Mutating a minibinder against FlgB

The target was the flagellar biosynthesis protein FlgB from Parvularcula: MIGSNNGILDLAKAMAEHAAFRQATVTENLAQANTPGYRAKEVAEFSEIFDGGDVLTTRVDQDAAIKPNGNSVSLEAQIVELAEARGQHDMALGLWERVLSMYTEALGRR

Starting binder: MSREKVVREWLRIFALAFKRYVGKGDYENAVEFIVGFHAVLKEQGHEREFLEELSKLLRSLSGEERKEIEESLEEYLERISR

Backbone model:
């Protein structure tokens, strides 16, 4: 019996939600890339939140270099972050789809 | 580069989730994590990395925990293969 399917489905959903939140954060950074004084924001990795050491929120990216106008958004860095967030999102959907396939296979075999 | 970082993060998530559910004695969920993460990482071309991580995790388990995981995995595979 699969009486615990909430575990991996809940994990996949949480991973997708985190990835979407990270994508939104990158989008805001990009929108503010020319705003004097704006500091790039970041989101903790999912594993750090899952492990209980962090929370899902934005915070200033302490490692981002500050440009002469006080802005710390790097277009190149944000493109990388977006690709990572999209990759995480696609894999979370893949996990969710795989789990559903596992349940479908189980039902089809009785 | 960025793909490699994503895979390392996924292996950390797998390890944390697997250990959490084994620690609860929830071997059915732990096995589902094995099967689900294996399938996704294999499709992404990272099966070897996943199997290396799984091997490390299994070696870290008690003999009883390993036996439970093996039994639960065999039961799962029999259920879908028949």
């Amino acid at each position: 019996m699969i009486g615990s399917n909430n575990g991996i489905l809940d994990l996949a959903k949480a991973m997708a939600e985190h990835a979407a939140f990270r994508q939104a954060t990158v989008t805001e950074n990009l929108a503010q890339a020319n705003t004097p004084g704006y500091r790039a924001k970041e989101v903790a990795e999912f594993s750090e939140i899952f492990d209980g050491g962090d929370v899902l929120t934005t915070r200033v990216d302490q490692d981002a270099a500050i440009k002469p106008n006080g802005n710390s958004v790097s277009l190149e860095a944000q493109i990388v972050e977006l690709a990572e967030a999209r990759g995480q999102h696609d894999m979370a959907l893949g996990l969710w789809e795989r789990v559903l396939s596992m349940y479908t296979e189980a039902l089809g075999r009785r | 580069m960025s793909r490699e970082k994503v895979v390392r993060e996924w292996l950390r998530i797998f390890a944390l989730a697997f250990k959490r559910y084994v620690g609860k004695g929830d071997y059915e969920n732990a096995v589902e994590f094995i099967v689900g993460f294996h399938a996704v990482l294999k499709e992404q071309g990272h099966e070897r990395e996943f199997l290396e991580e799984l091997s490390k995790l299994l070696r870290s388990l008690s003999g009883e925990e390993r036996k439970e995981i093996e039994e639960s995995l065999e039961e799962y595979l029999e259920r879908i293969s028949r």

All structures and binding effects described here were computed, and none was measured in a laboratory.

The first mutant combined Phe37Lys, Arg79Gln and Arg82Leu. The binder's Phe37 had rested against target Leu11 and Leu95, while both arginines only grazed the target. Predicted affinity decreased sharply, and no reliable complex emerged. Placing a charge between leucines was the likeliest cause, though it was not tested alone.

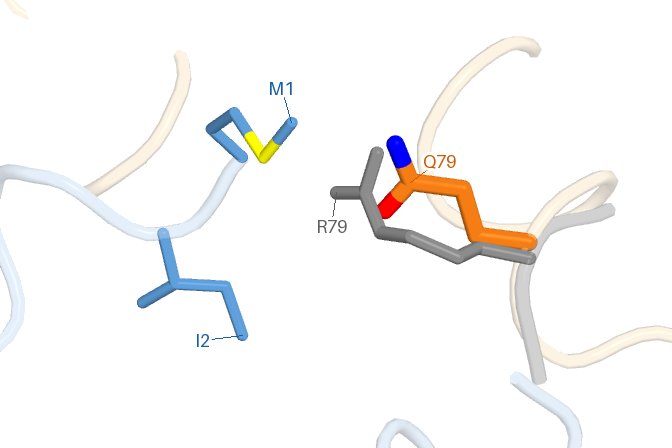
Arg79Gln overlaid on the earlier pose near target Met1 and Ile2, with the old side chain gray, the new one orange and target residues blue. In every panel, a dashed line is a polar contact in that particular model; a bond that most other predictions lack is treated as absent in the text.

Glu9Trp, Leu16Pro and Ala17Ser altered the binder's first helix. Glu9 had hydrogen-bonded to target Phe46 and Ser47, Leu16 had touched target Ser47, Phe50 and Asp51, and Ala17 had met Phe50. The calculation strongly disfavored this mutant and could not place it with confidence. Proline may have disrupted the helix, and tryptophan could not accept hydrogen bonds as glutamate had.

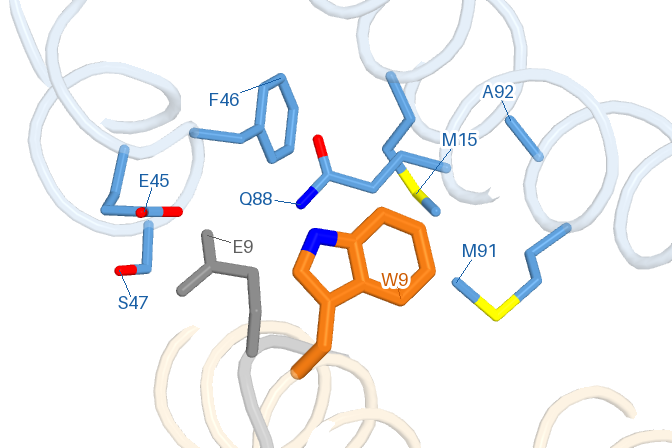
Glu9Trp near target Glu45, Phe46 and Ser47.

Glu9Tyr, Val35His and Phe37Gln replaced the same glutamate, a valine touching target Met102, and the phenylalanine beside target Leu11 and Leu95. The mutant underperformed badly in silico. With no dependable pose, the cause was uncertain, but polar groups probably suited those greasy surfaces poorly.

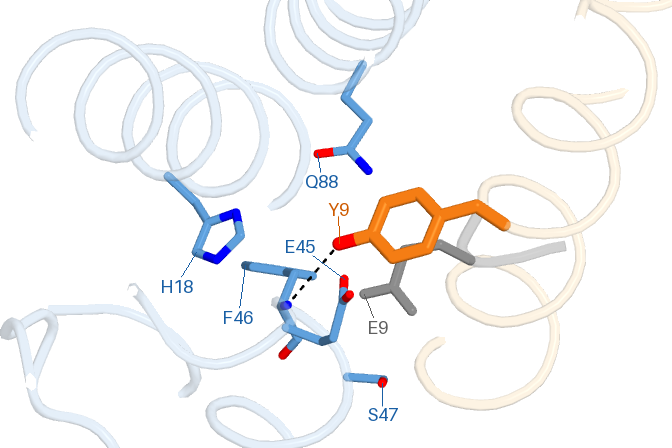
Glu9Tyr near target Glu45, Phe46 and Ser47.

Glu32Gly, Phe33Gln and Phe37Tyr all fell in the binder's second helix. Glu32 had touched target Ile8 and Met102 and hydrogen-bonded to Tyr103, while the phenylalanines covered target Gly7, Ile8, Leu11 and Leu95. The set was predicted to impair binding severely, and the binder's position was unresolved. Glycine could have loosened the helix while the other mutations made its face more polar.

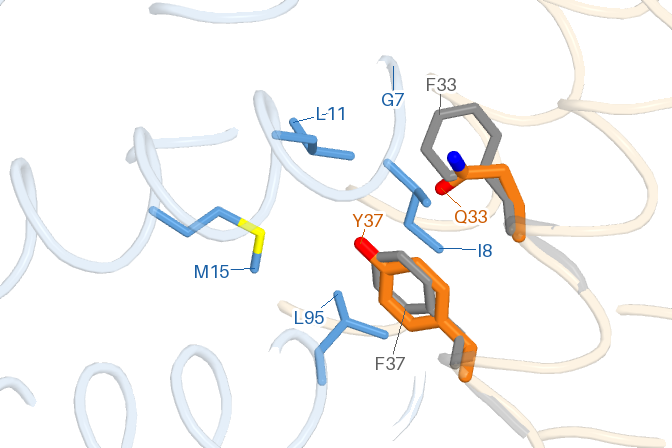
Phe33Gln and Phe37Tyr near target Ile8, Leu11 and Leu95.

Next came Ala17Ile, Val35Leu and Tyr76Phe. Ala17 had touched target Phe50, and the other two had touched target Met102. Predicted affinity decreased. Those contacts survived and Ile17 also reached target Leu11, although the binder's Glu32 left Met102. Crowding was possible, but the contacts offered no clear explanation.

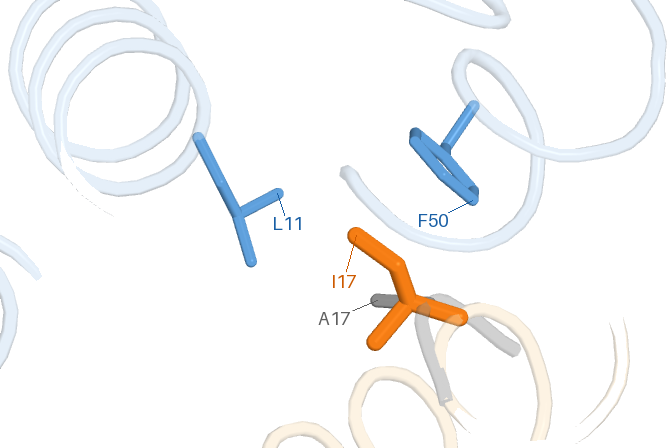
Ala17Ile beside target Leu11 and Phe50.

Glu32Leu, on its own, removed the glutamate that lay against target Ile8 and Met102 and bonded to Tyr103. Predicted affinity was essentially unchanged, and the starting design remained the current lead. Leucine kept the nonpolar contacts without the hydrogen bond, suggesting that this bond was dispensable.

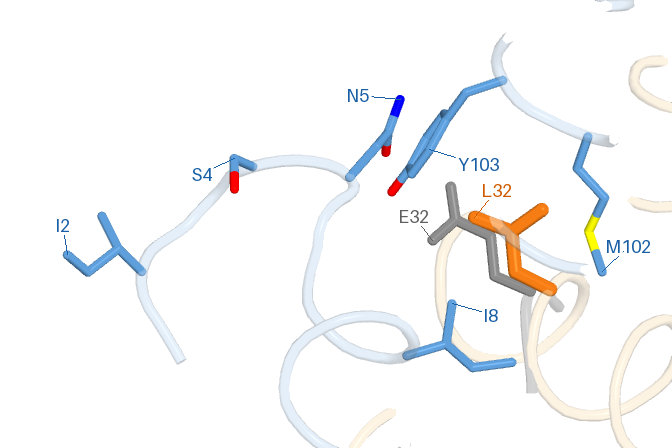
Glu32Leu among target Ile8, Met102 and Tyr103.

Ile13Tyr, Val40Asn and Ser81Glu were tried together. Ile13 had nestled among target Leu11, Met15, Phe46 and Ser47, Val40 had touched target Met91 and Leu95, and Ser81 had made a backbone hydrogen bond with target Arg109. The mutant underperformed in silico. Tyr13 lost Leu11 and Ser47, Glu81 lost the bond, and the binder's Glu9 let go of the Phe46 backbone. Asn40 bonded to the target backbone at Met91 and Leu95, apparently without making up for the poorer fit.

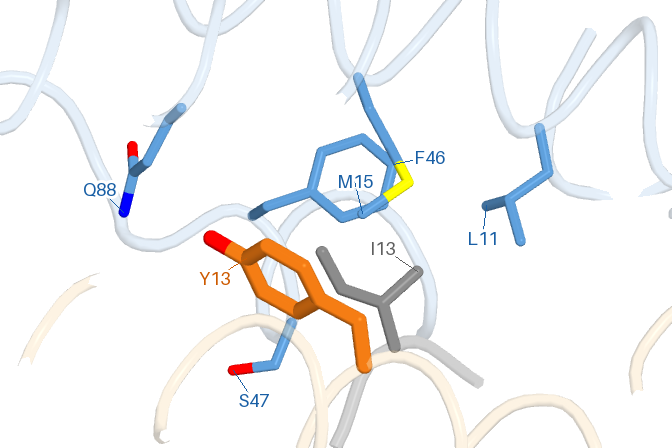
Ile13Tyr among target Leu11, Met15, Phe46 and Ser47.

Asn29Glu changed a second-helix residue that had hydrogen-bonded to target Ser4. The calculation favored it, and it became the current lead. Glu29 lay against target Gly7 and bonded to the backbone of Gly7 and Ile8. Its longer reach and negative charge probably suited the exposed backbone NH groups at the start of that target helix.

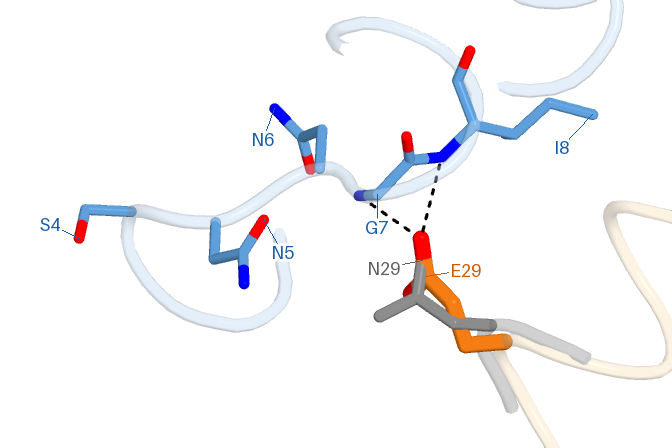
Asn29Glu near target Ser4, Gly7 and Ile8.

On this new background, Phe33Asp replaced the ring that had covered target Gly7, Ile8 and Leu11. It was predicted to impair binding. Asp33 retained only Ile8, and a negative charge was probably costly beside such a nonpolar surface.

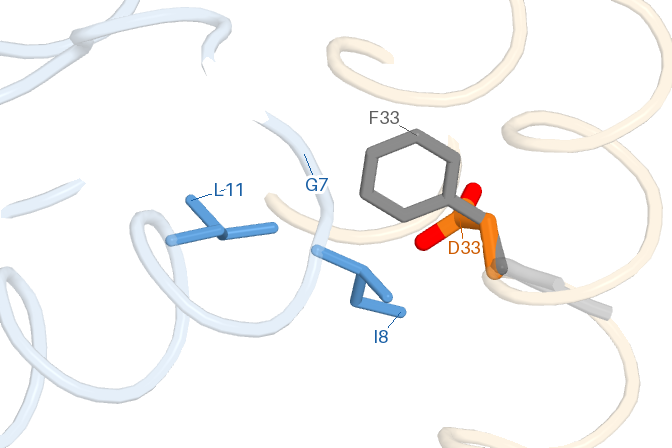
Phe33Asp beside target Gly7, Ile8 and Leu11.

Val6Thr, Ala17Val and Phe33Ile changed that ring again, along with the valine touching target Glu84 and Gln88 and the alanine facing target Phe50. Predicted affinity decreased. Thr6 shifted to target Met91, Val17 added target Leu11, and Ile33 kept only Ile8. The binder's Ile13 lost Leu11 and its Arg20 lost a hydrogen bond to the Phe50 backbone, so extra bulk at position 17 may have displaced its neighbors.

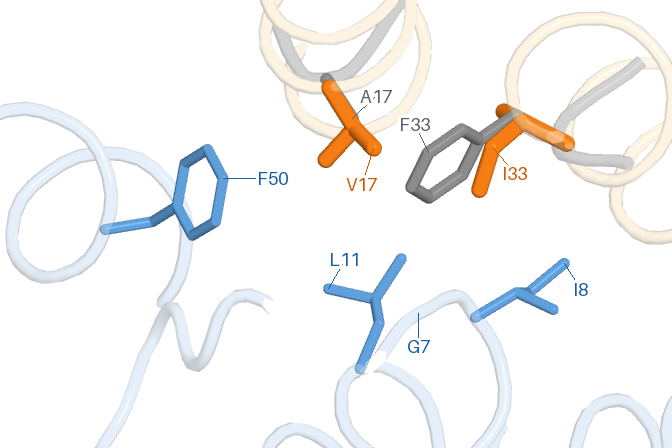
Phe33Ile and Ala17Val near target Ile8, Leu11 and Phe50.

Trp10Phe shrank a first-helix ring that had sat among target Met15, Met91, Ala92 and Leu95. Predicted affinity increased greatly, making this mutant the current lead. Phe10 stayed against both methionines, and the binder's Val6 gained target Gly87 and Met91. The smaller ring presumably let the helix settle closer while still filling the hydrophobic site.

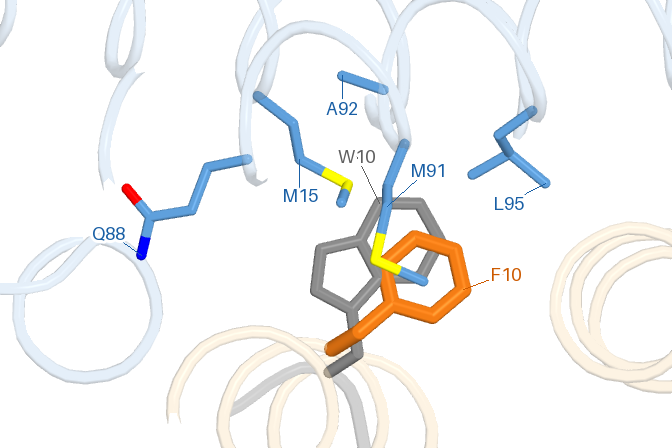
Trp10Phe among target Met15, Met91, Ala92 and Leu95.

Ser2Thr, Phe10Tyr and Ile13Ala followed. Ser2 had touched target Glu84, Phe10 the two methionines, and Ile13 the patch around target Leu11 and Phe46. The mutant fell far behind the current lead in silico. Thr2 added target Ala83 and Tyr10 kept the methionines, but Ala13 lost Leu11 and Ser47, and the binder's Glu9 lost its bond to the Phe46 backbone. A cavity at position 13, a buried hydroxyl at position 10, or both could have been responsible.

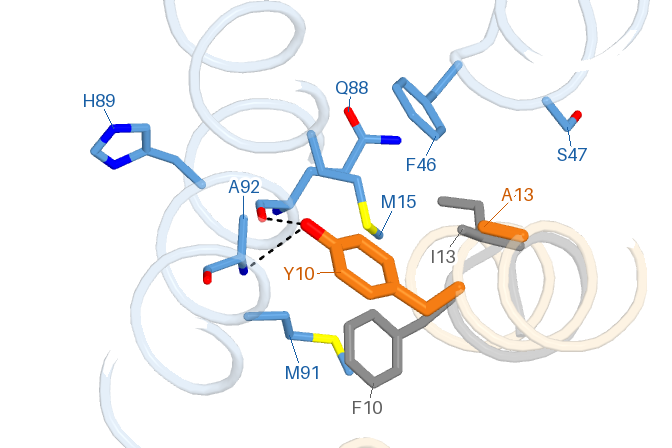
Phe10Tyr and Ile13Ala near target Met15, Phe46 and Met91.

Ser2Val, Glu32Leu and Phe33His replaced the serine beside target Glu84, the glutamate at target Met102 and Tyr103, and the ring on target Ile8 and Leu11. Together they were predicted to improve binding, and all three entered the current lead. Val2 added target Ala83, Leu32 kept Met102, and His33 kept only Ile8. The contacts did not explain the gain, and Glu32Leu alone had earlier been neutral. Histidine lost Leu11 just as aspartate and isoleucine had, so that contact appeared not to be essential.

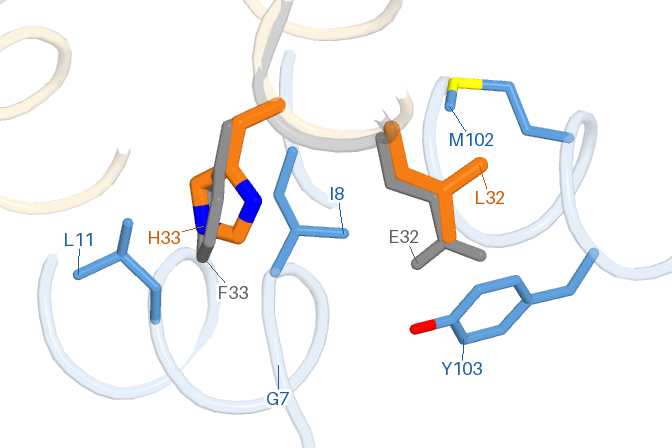
Glu32Leu and Phe33His near target Ile8, Leu11, Met102 and Tyr103.

In the mutant carrying Lys5Tyr, Phe10Val and Tyr21Leu, the replaced residues had supplied, respectively, a salt bridge to target Glu84, contacts with target Met15, Met91 and Leu95, and a hydrogen bond to the target's Gly7 backbone. The calculation disfavored it. Tyr5 bonded to target Glu45 in place of the salt bridge, Val10 reached only Met91, and Leu21 touched target Asn6 but lost the hydrogen bond. Valine was probably too small for its site, although any of these losses could have mattered.

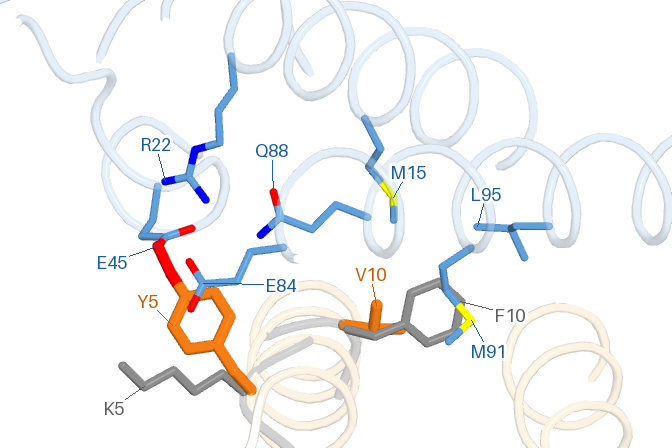
Lys5Tyr and Phe10Val near target Met15, Glu45, Glu84 and Met91.

Arg12Lys, Tyr21Asp and Glu29Asp altered an arginine touching target Ser47 and the residues bonded to the target backbone at Gly7 and Ile8. Predicted affinity decreased. Lys12 kept Ser47, but Asp21 made no lasting contact and Asp29 only brushed Gly7. Both aspartates seemed too short to reach the backbone.

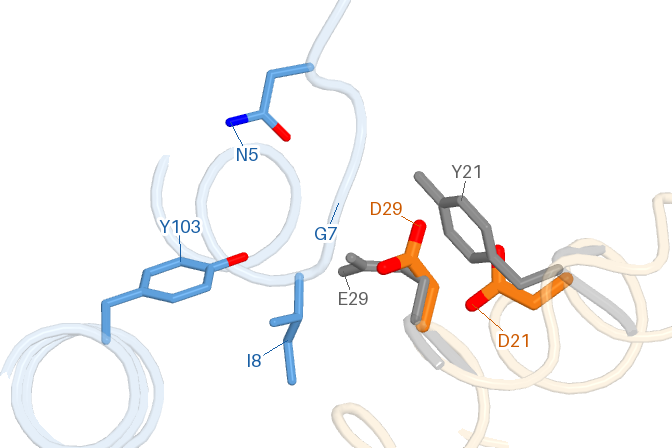
Glu29Asp and Tyr21Asp near target Gly7 and Ile8.

Ile13Val trimmed the side chain among target Leu11, Met15, Phe46 and Ser47. The mutant performed about as well as the current lead in silico and was not carried forward. Valine preserved all those contacts, suggesting that the extra carbon of isoleucine contributed little.

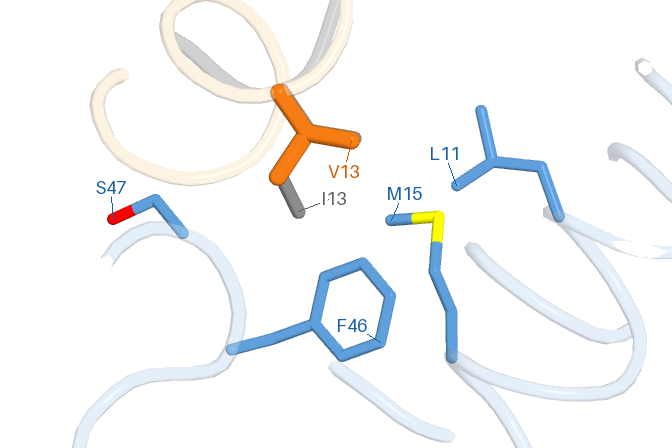
Ile13Val among target Leu11, Met15, Phe46 and Ser47.

The best design carried Ser2Val, Trp10Phe, Asn29Glu, Glu32Leu and Phe33His. It had a confidently modelled interface and far outperformed the starting binder in silico.

Final binder: MVREKVVREFLRIFALAFKRYVGKGDYEEAVLHIVGFHAVLKEQGHEREFLEELSKLLRSLSGEERKEIEESLEEYLERISR

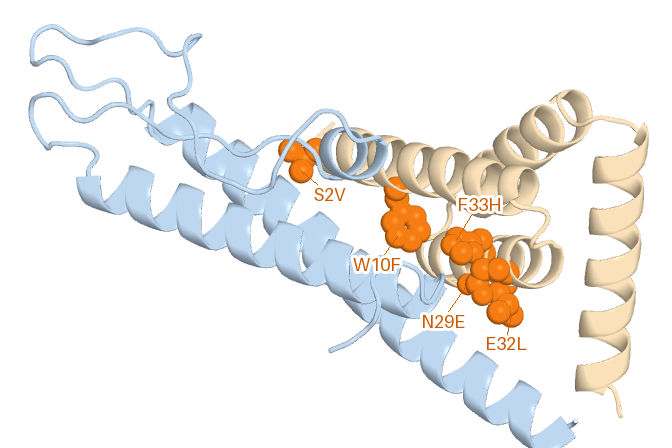
The final complex, with the target pale blue, the binder pale orange and the side chains that differ from the start as orange spheres.

Overall, the predictions favored a well-fitted hydrophobic core against target Leu11, Met15, Phe46, Met91 and Leu95. The clearest preference was for phenylalanine over tryptophan at binder position 10, and either isoleucine or valine served at 13. Phe37, Val40 and a small Ala17 were retained, though their replacements were tested only in combinations. Position 32 accepted leucine or glutamate, and position 33 tolerated histidine in the favored combination.

Around this core, the calculation favored glutamate at binder position 29, long enough to reach the target backbone near Ile8. The best design also kept Tyr21 bonded to target Gly7, Glu9 to target Phe46 and Ser47, and Lys5 paired with target Glu84. The predictions argued against aspartate at 33 and, less directly, against polar residues at 37, very small or bulky residues at 13, shortened side chains at 21 and 29, and proline or glycine within the binding helices.